Substitutions in a minibinder against a VanZ family protein

The target is a VanZ family protein from Planctomycetota.

Target sequence: MSSQAKTVRLGLTILLSAYWLALFTATHIPYVPRELDLPGGDKSQHLVAYAGLAFLLALRQWYGSSPTWKRAWTVLGIVAVYGIVDELTQIPVGRTAEVLDWLADVAGAVGGLALLAGLRGALGRLTESHRDGAS

Starting binder sequence: DEFDEIVEDLILGEGGREISSRVSSFSSFLDDKIRNGDFDPDEIRKGYFFFLFALFAYLVFSLLLRIERVAERQ

Backbone model:
């Protein structure tokens, strides 16, 4: 493994760790019940945050490798399990564990993986199109 | 493999410095809140989610722009 590749992997690892730590902290700030929470409002935070988590995890894990269905399932599994742990560990800080929050986490993770796969696919199609055009 | 090169360009180039700057700015935001004793849980929570969303958006748009640059040069 080249020195440059090791540096990139380290950078991705640091970024993923910072994002993941910030996410954990954000979900464990004590809830202040000042108003009724609408069911859709908090779910969008979970969805987008977990999309970012899955995106970064896959970005790091797939660097230097080809994405495969096994690798996609691995990332999804890790994030889904973390989502359960994240929901359950909120109980001691005065929050409730909700299945709908976890479903938003999983949906977000799928969306993040799809986005990364889409970006990779777009690049692949553009390079393939240029090869066809050059012949 | 070409996508790996785009990721490398992001991390090793100006993108990596920009990401580090954004992380440092958020860390300073938290330090200021702690030092001033200005703890509003709702504001701090919103700050964390804003940091997450902004960082995620930056990564996506930066990668997209780099992909488009490759397409334009082809």

All structures and binding effects described here are computed predictions, and none has been measured.

1. The first design introduces R22->I, F53->V, F61->P and L64->T into the binder. F53 packs against target Q45, V48 and A49, and L64 against target L119, while R22 and F61 have no consistent partner. The combination is predicted to destabilize the complex strongly, and no reliable binding arrangement emerges. Proline lacks a backbone hydrogen-bond donor, so it may disrupt the third helix, which carries much of the interface. The smaller side chains at 53 and 64 could also contribute.

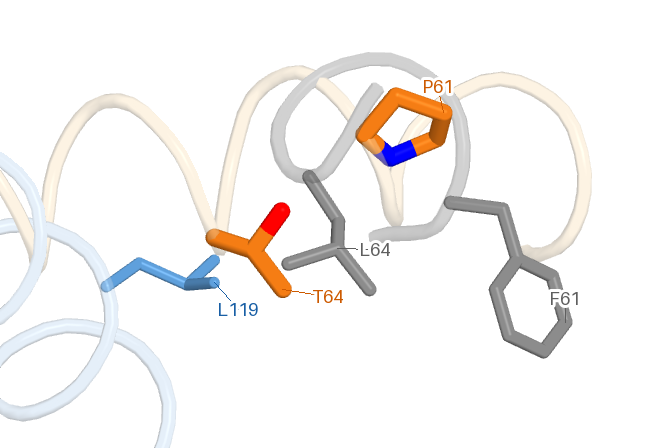
Binder L64->T and F61->P near target L119, overlaid on the earlier design's pose, with old side chains gray, new ones orange and target residues blue. In every panel, a dashed line is a polar contact in that particular model; the text counts only contacts that most of the models share.

2. The starting binder next receives E2->W, L12->F and F49->Y. E2 rests on target T127, L12 on target Q4 and V8, and F49 on target A26, Q45 and A49. The predicted effect is destabilizing. W2 adds target L123 and F12 adds target T7, but Y49 loses target A49, and binder R45 loses its salt bridge to target D42. The added bulk may shift the binder enough to cost more than the extra packing provides.

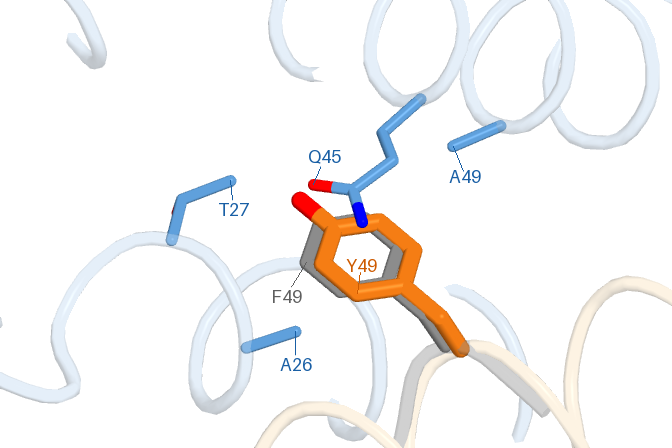
Binder F49->Y with target A26, T27, Q45 and A49.

3. This design combines E2->P, S25->D and F26->Y. Of the original residues, only E2 steadily touches the target, at T127. These substitutions are predicted to destabilize the complex. P2 only grazes target L123, and D25 and Y26 find no steady partner. The contacts explain little here, although aspartate is a poor helix former and might weaken the binder's second helix.

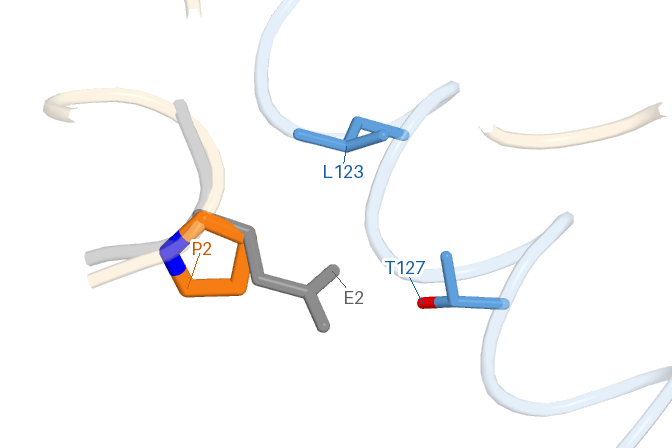
Binder E2->P with target L123 and T127.

4. E8->I, F49->Y, F53->S and F56->I are applied together. Binder E8 packs on target V8 and Y63 and hydrogen-bonds to the latter. The phenylalanines cover target A26 and the helical stretch from Q45 to F55, with F56 also reaching target L115. Strong destabilization is predicted, with no dependable placement of the binder. Small target residues such as A49, A51 and G52 leave room for large rings, and removing the rings at 53 and 56 probably leaves that surface poorly filled.

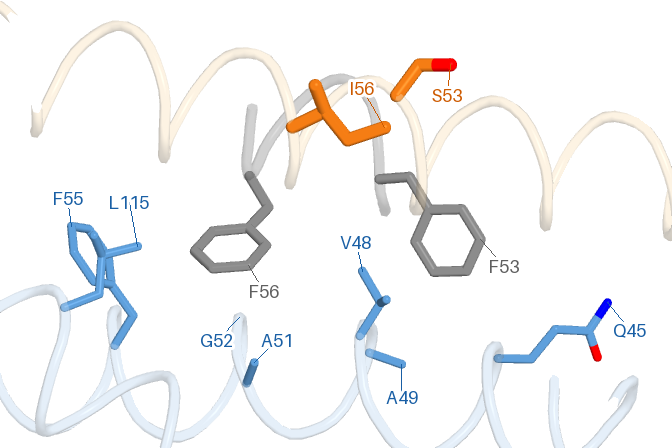
Binder F56->I and F53->S, overlaid on the earlier pose, with target Q45, V48, A49, A51, G52, F55 and L115.

5. The substitutions are E8->A, V23->I, K46->S and V70->Y. Binder E8 touches target V8 and hydrogen-bonds to target Y63, V70 lies against target L123, and V23 and K46 have no regular contact. Together they are predicted to stabilize the complex, so all four carry forward in the best design so far. Y70 spans target L123 and T127, I23 brushes target A18, and binder P41 now meets target Y31. A8 keeps only faint contacts, which suggests that the hydrogen bond is dispensable. Broader packing by tyrosine may help, but no substitution is tested alone.

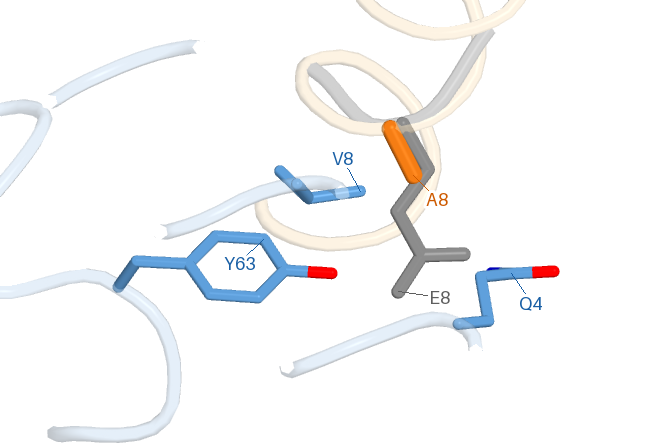
Binder E8->A with target Q4, V8 and Y63.

6. Design 5 is modified by D4->N, F51->L and L55->Y. Binder D4 packs on target Y63 and hydrogen-bonds to the backbone of target G64, while F51 touches target A22 and L55 touches target L15. The complex is predicted to be greatly destabilized. N4 preserves the contacts of aspartate, but L51 and Y55 both disengage, and binder L59 loses target L15. The likelier cause is therefore lost nonpolar packing along the target helix bearing L15 and A22.

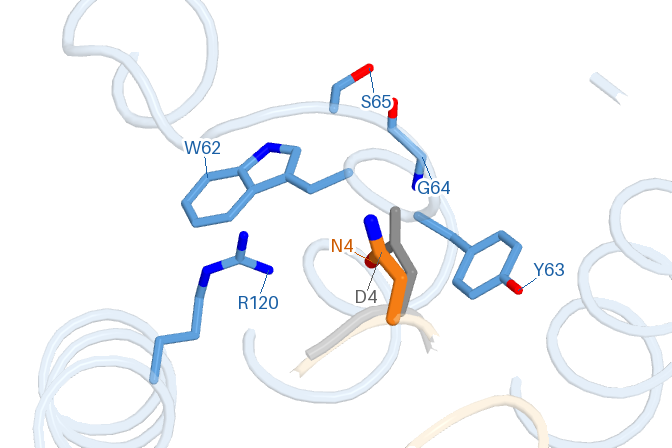
Binder D4->N with target W62, Y63, G64, S65 and R120.

7. E2->Y, D4->M, I11->F and F51->W are introduced into design 5. There, binder E2 forms a salt bridge with target R131, D4 hydrogen-bonds to target G64, I11 packs on target V8 and L12, and F51 meets target A22. The set is predicted to destabilize the complex severely, leaving the binder's position uncertain. Neither Y2 nor M4 can reproduce the earlier polar interaction, and the larger residues at 11 and 51 may crowd their sites. These effects cannot be separated.

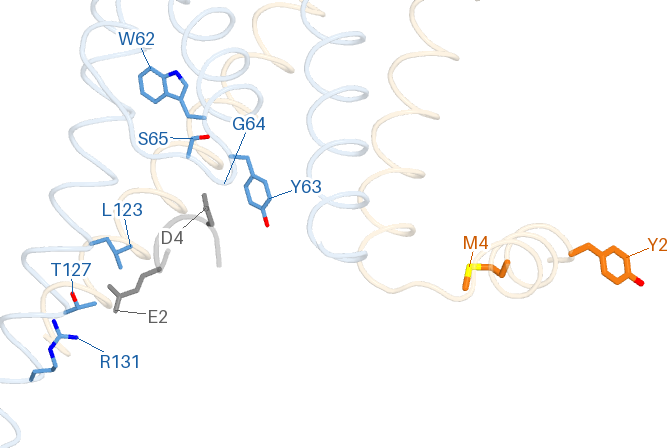
Binder D4->M and E2->Y, overlaid on the earlier pose, with target W62, Y63, G64, S65, L123, T127 and R131.

8. This design adds E2->P, S27->L and L64->W to design 5. Binder E2 pairs with target R131, L64 packs on target L119, and S27 has no steady partner. Stabilization of the complex is predicted, and all three substitutions are retained in the new best design so far. W64 extends across target L119, A122 and L126, whereas P2 only skims target L123 and L27 makes no steady contact. The broad indole ring plausibly suits this nonpolar helix face, though leucine could also help by favoring the binder's own helix. E2->P also appears in design 3, so it does not ensure a gain.

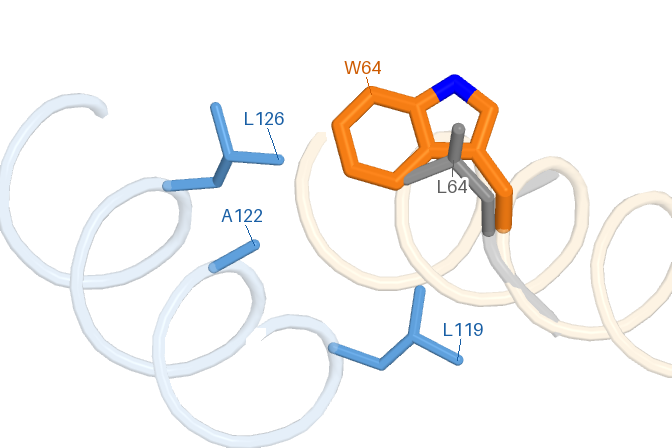
Binder L64->W with target L119, A122 and L126.

9. Design 8 receives P2->Y, S46->D and F53->L. Binder P2 lightly touches target L123, S46 has no regular contact, and F53 covers target Q45, V48 and A49. The changes are predicted to destabilize the complex. Y2 packs on target L123, but binder I6 loses that contact, and L53 merely brushes target V48. Binder R45 also loses target Y31 and its hydrogen bond to target Q45. Leucine may be too small to replace the ring, and D46 might compete for the neighboring arginine.

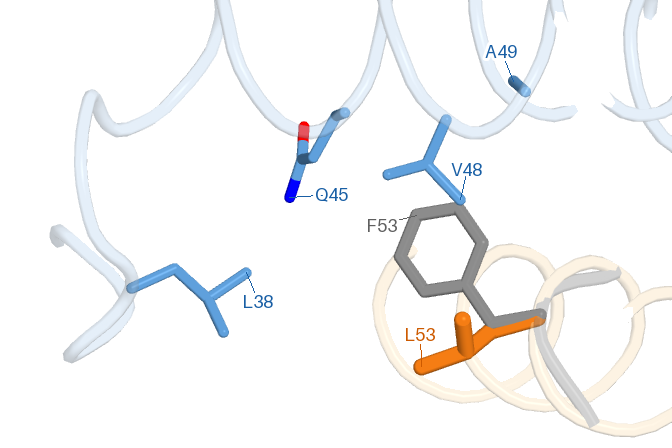
Binder F53->L with target L38, Q45, V48 and A49.

10. The substitutions D4->M, I6->T, F51->I and I67->Y are made in design 8. Binder D4 engages target Y63 and G64, I6 touches target L123, F51 touches target A22, and I67 lies on target L119 and L123. A large destabilization is predicted, and the binder adopts no convincing position. As in design 7, methionine removes the side-chain hydrogen bond at 4 while F51 is also replaced, so either could be responsible. Threonine and tyrosine additionally bring hydroxyl groups to a leucine-rich surface.

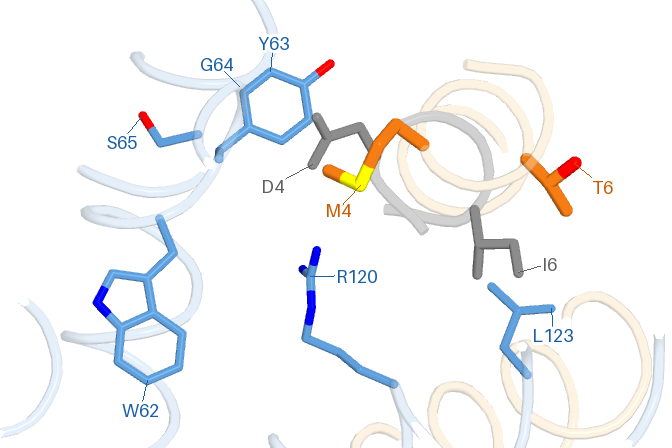
Binder D4->M and I6->T, overlaid on the earlier pose, with target W62, Y63, G64, S65, R120 and L123.

11. L12->E, F53->L, E72->A and Q74->A are tested on design 8. Binder L12 packs on target Q4, T7 and V8, and F53 on target Q45, V48 and A49. E72 grazes target H130, and Q74 rests on target T127. This variant is predicted to destabilize the complex. E12 gains a hydrogen bond to target Q4 but loses target T7, and the backbone of binder A71 hydrogen-bonds to target H130. L53 again only brushes target V48, suggesting that new peripheral hydrogen bonds do not make up for lost central packing.

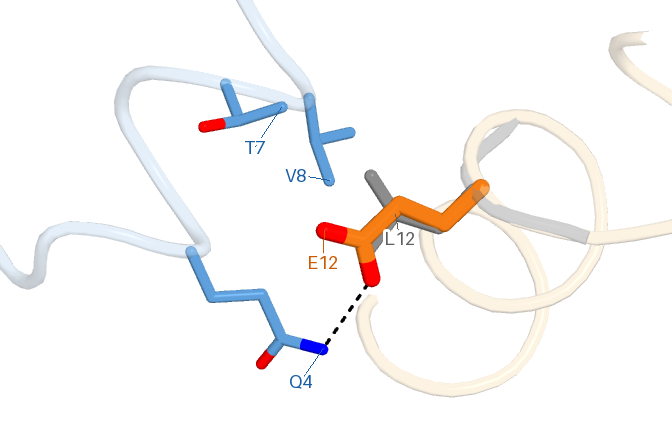
Binder L12->E with target Q4, T7 and V8.

12. Design 8 is altered by D1->P, I6->V, Y48->T and W64->T. Binder D1 forms a salt bridge with target R120, and I6 touches target L123. Y48 covers target A22, T25, A26 and I29, and W64 covers target L119, A122 and L126. The predicted stability of the complex is essentially unchanged, and design 8 remains the best design so far. The salt bridge disappears, V6 and T64 barely reach the target, and T48 keeps only target A22 and A26. New packing of binder P2, I23 and I44 on target L123, A18 and I29, respectively, may compensate. Tryptophan at 64 thus appears nonessential, which cautions against crediting it alone for design 8.

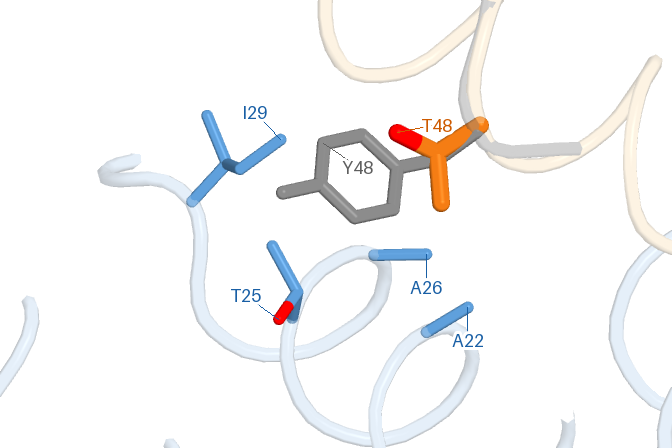
Binder Y48->T with target A22, T25, A26 and I29.

13. This design applies I23->V, L52->P and A71->E to design 8. Binder I23 skims target A18, L52 sits against target Y19, A22 and L23, and A71 meets target L126. The substitutions are predicted to destabilize the complex markedly. V23 packs on target A18 and E71 keeps target L126, but P52 loses target L23. Binder R45 also loses its links to target Y31, D42 and Q45. As suspected in design 1, a proline probably distorts the third helix, here affecting contacts about two turns away.

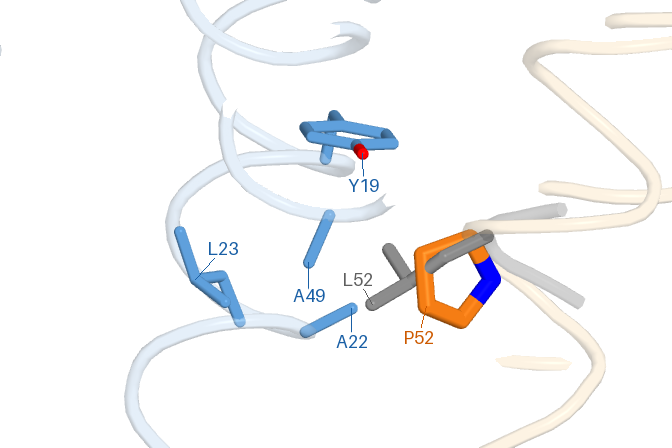
Binder L52->P with target Y19, A22, L23 and A49.

14. F53->M, L55->F, Y70->Q and Q74->G are introduced into design 8. Binder F53 packs on target Q45, V48 and A49, L55 on target L15, Y70 on target L123, and Q74 on target T127. The prediction is a strongly destabilized complex. M53 retains only target V48, Q70 scarcely touches target L123, and the G74 backbone hydrogen-bonds to target R131. F55 adds target Y19, yet binder F51 loses target A22 and binder L59 loses target L15. Similar losses accompany tyrosine in design 6, so a ring at 55 may push its neighbors off the target.

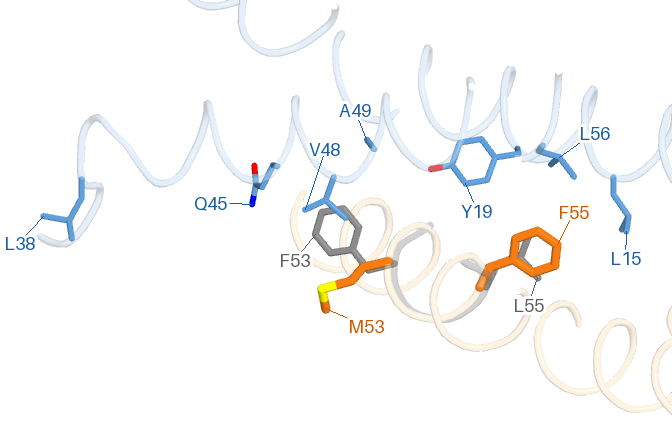
Binder F53->M and L55->F with target L15, Y19, L38, Q45, V48, A49 and L56.

15. Design 8 receives I44->T, R45->F, F49->D and A71->I. Binder R45 packs on target I29 and Y31, forms a salt bridge with target D42 and hydrogen-bonds to target Q45, although it lies near the like-charged target R95. I44 grazes target I29, F49 touches target A26 and Q45, and A71 touches target L126. These changes are predicted to destabilize the complex greatly, and no trustworthy arrangement results. Phenylalanine cannot supply the polar interactions of arginine, and D49 would place negative charge near target D42 while giving up aromatic packing. Both probably contribute.

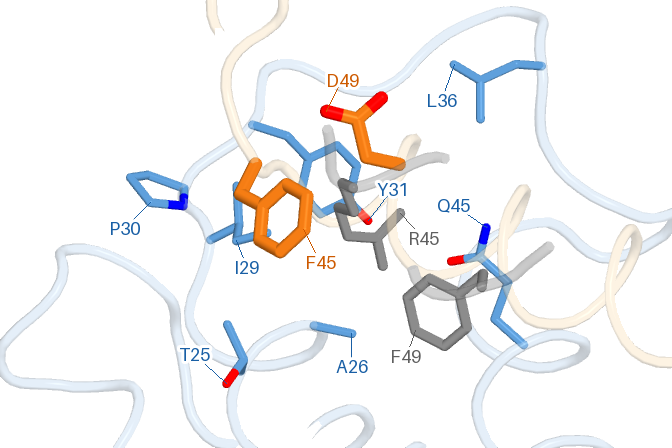
Binder R45->F and F49->D, overlaid on the earlier pose, with target T25, A26, I29, P30, Y31, L36 and Q45.

16. F49->H, F56->M, L59->F and A71->H are combined on design 8. Binder F49 meets target A26 and Q45, and F56 meets target A51, G52, F55 and L115. L59 touches target L15 and L56, and A71 touches target L126. Pronounced destabilization of the complex is predicted. H49 hydrogen-bonds to target Q45 but leaves target A26, while binder R45 loses its bonds to target D42 and Q45. M56 trades target A51 and L115 for Y19 and L56, F59 trades target L56 for L59, and H71 keeps target L126. The rearranged core probably fits less well, and histidine may displace the arginine from target Q45.

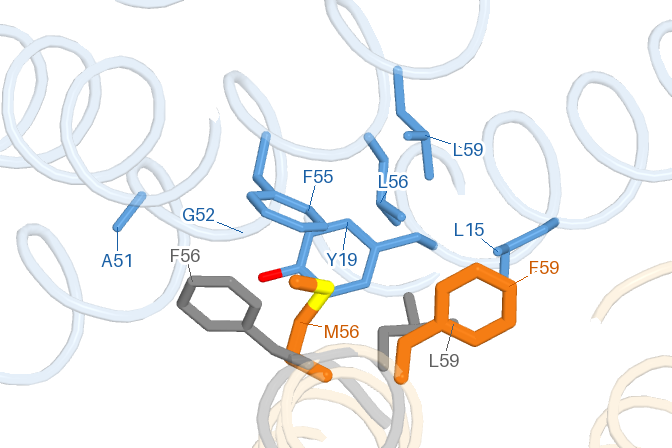
Binder F56->M and L59->F with target L15, Y19, A51, G52, F55, L56 and L59.

Design 8 is the best overall, carrying E2->P, E8->A, V23->I, S27->L, K46->S, L64->W and V70->Y. Its interface is modelled with confidence, and relative to the starting binder these substitutions are predicted to stabilize the complex greatly.

Final binder sequence: DPFDEIVADLILGEGGREISSRISSFLSFLDDKIRNGDFDPDEIRSGYFFFLFALFAYLVFSLWLRIERYAERQ

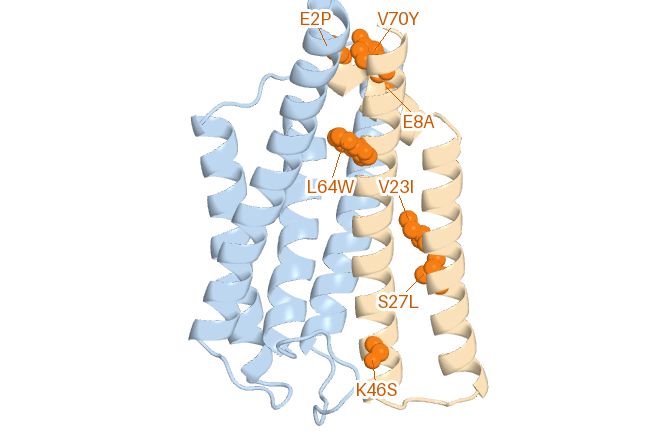
The whole final complex, with the target pale blue, the binder pale orange and side chains that differ from the start shown as orange spheres.

For this target, the predictions favor a mostly nonpolar interface built on an unbroken third helix, although grouped substitutions leave individual contributions uncertain. They favor phenylalanine at binder positions 49, 51, 53 and 56, against target patches rich in alanine and glycine, and leucine at 52, 55 and 59, against target L15, Y19, L23 and L56. In the first helix, hydrophobic F3, V7, I11 and L12 cover target V8, L12, L59, Y63 and the region from L116 to L123. Binder V60, L63 and I67 continue the packing over target F55, L115, L119 and L123, where W64 and Y70 also fit. Smaller residues at 6, 48 and 64 are tolerated in one combination.

The favored polar features are binder R45, paired with target D42 and Q45, and a short hydrogen-bonding side chain at 4, facing the backbone of target G64. The polar contacts of binder positions 1, 2 and 8 appear dispensable. The predictions disfavor proline within the third helix, smaller or more polar replacements for the central phenylalanines, aromatic rings at 55, and added peripheral contacts that come at the cost of core packing or the R45 interactions.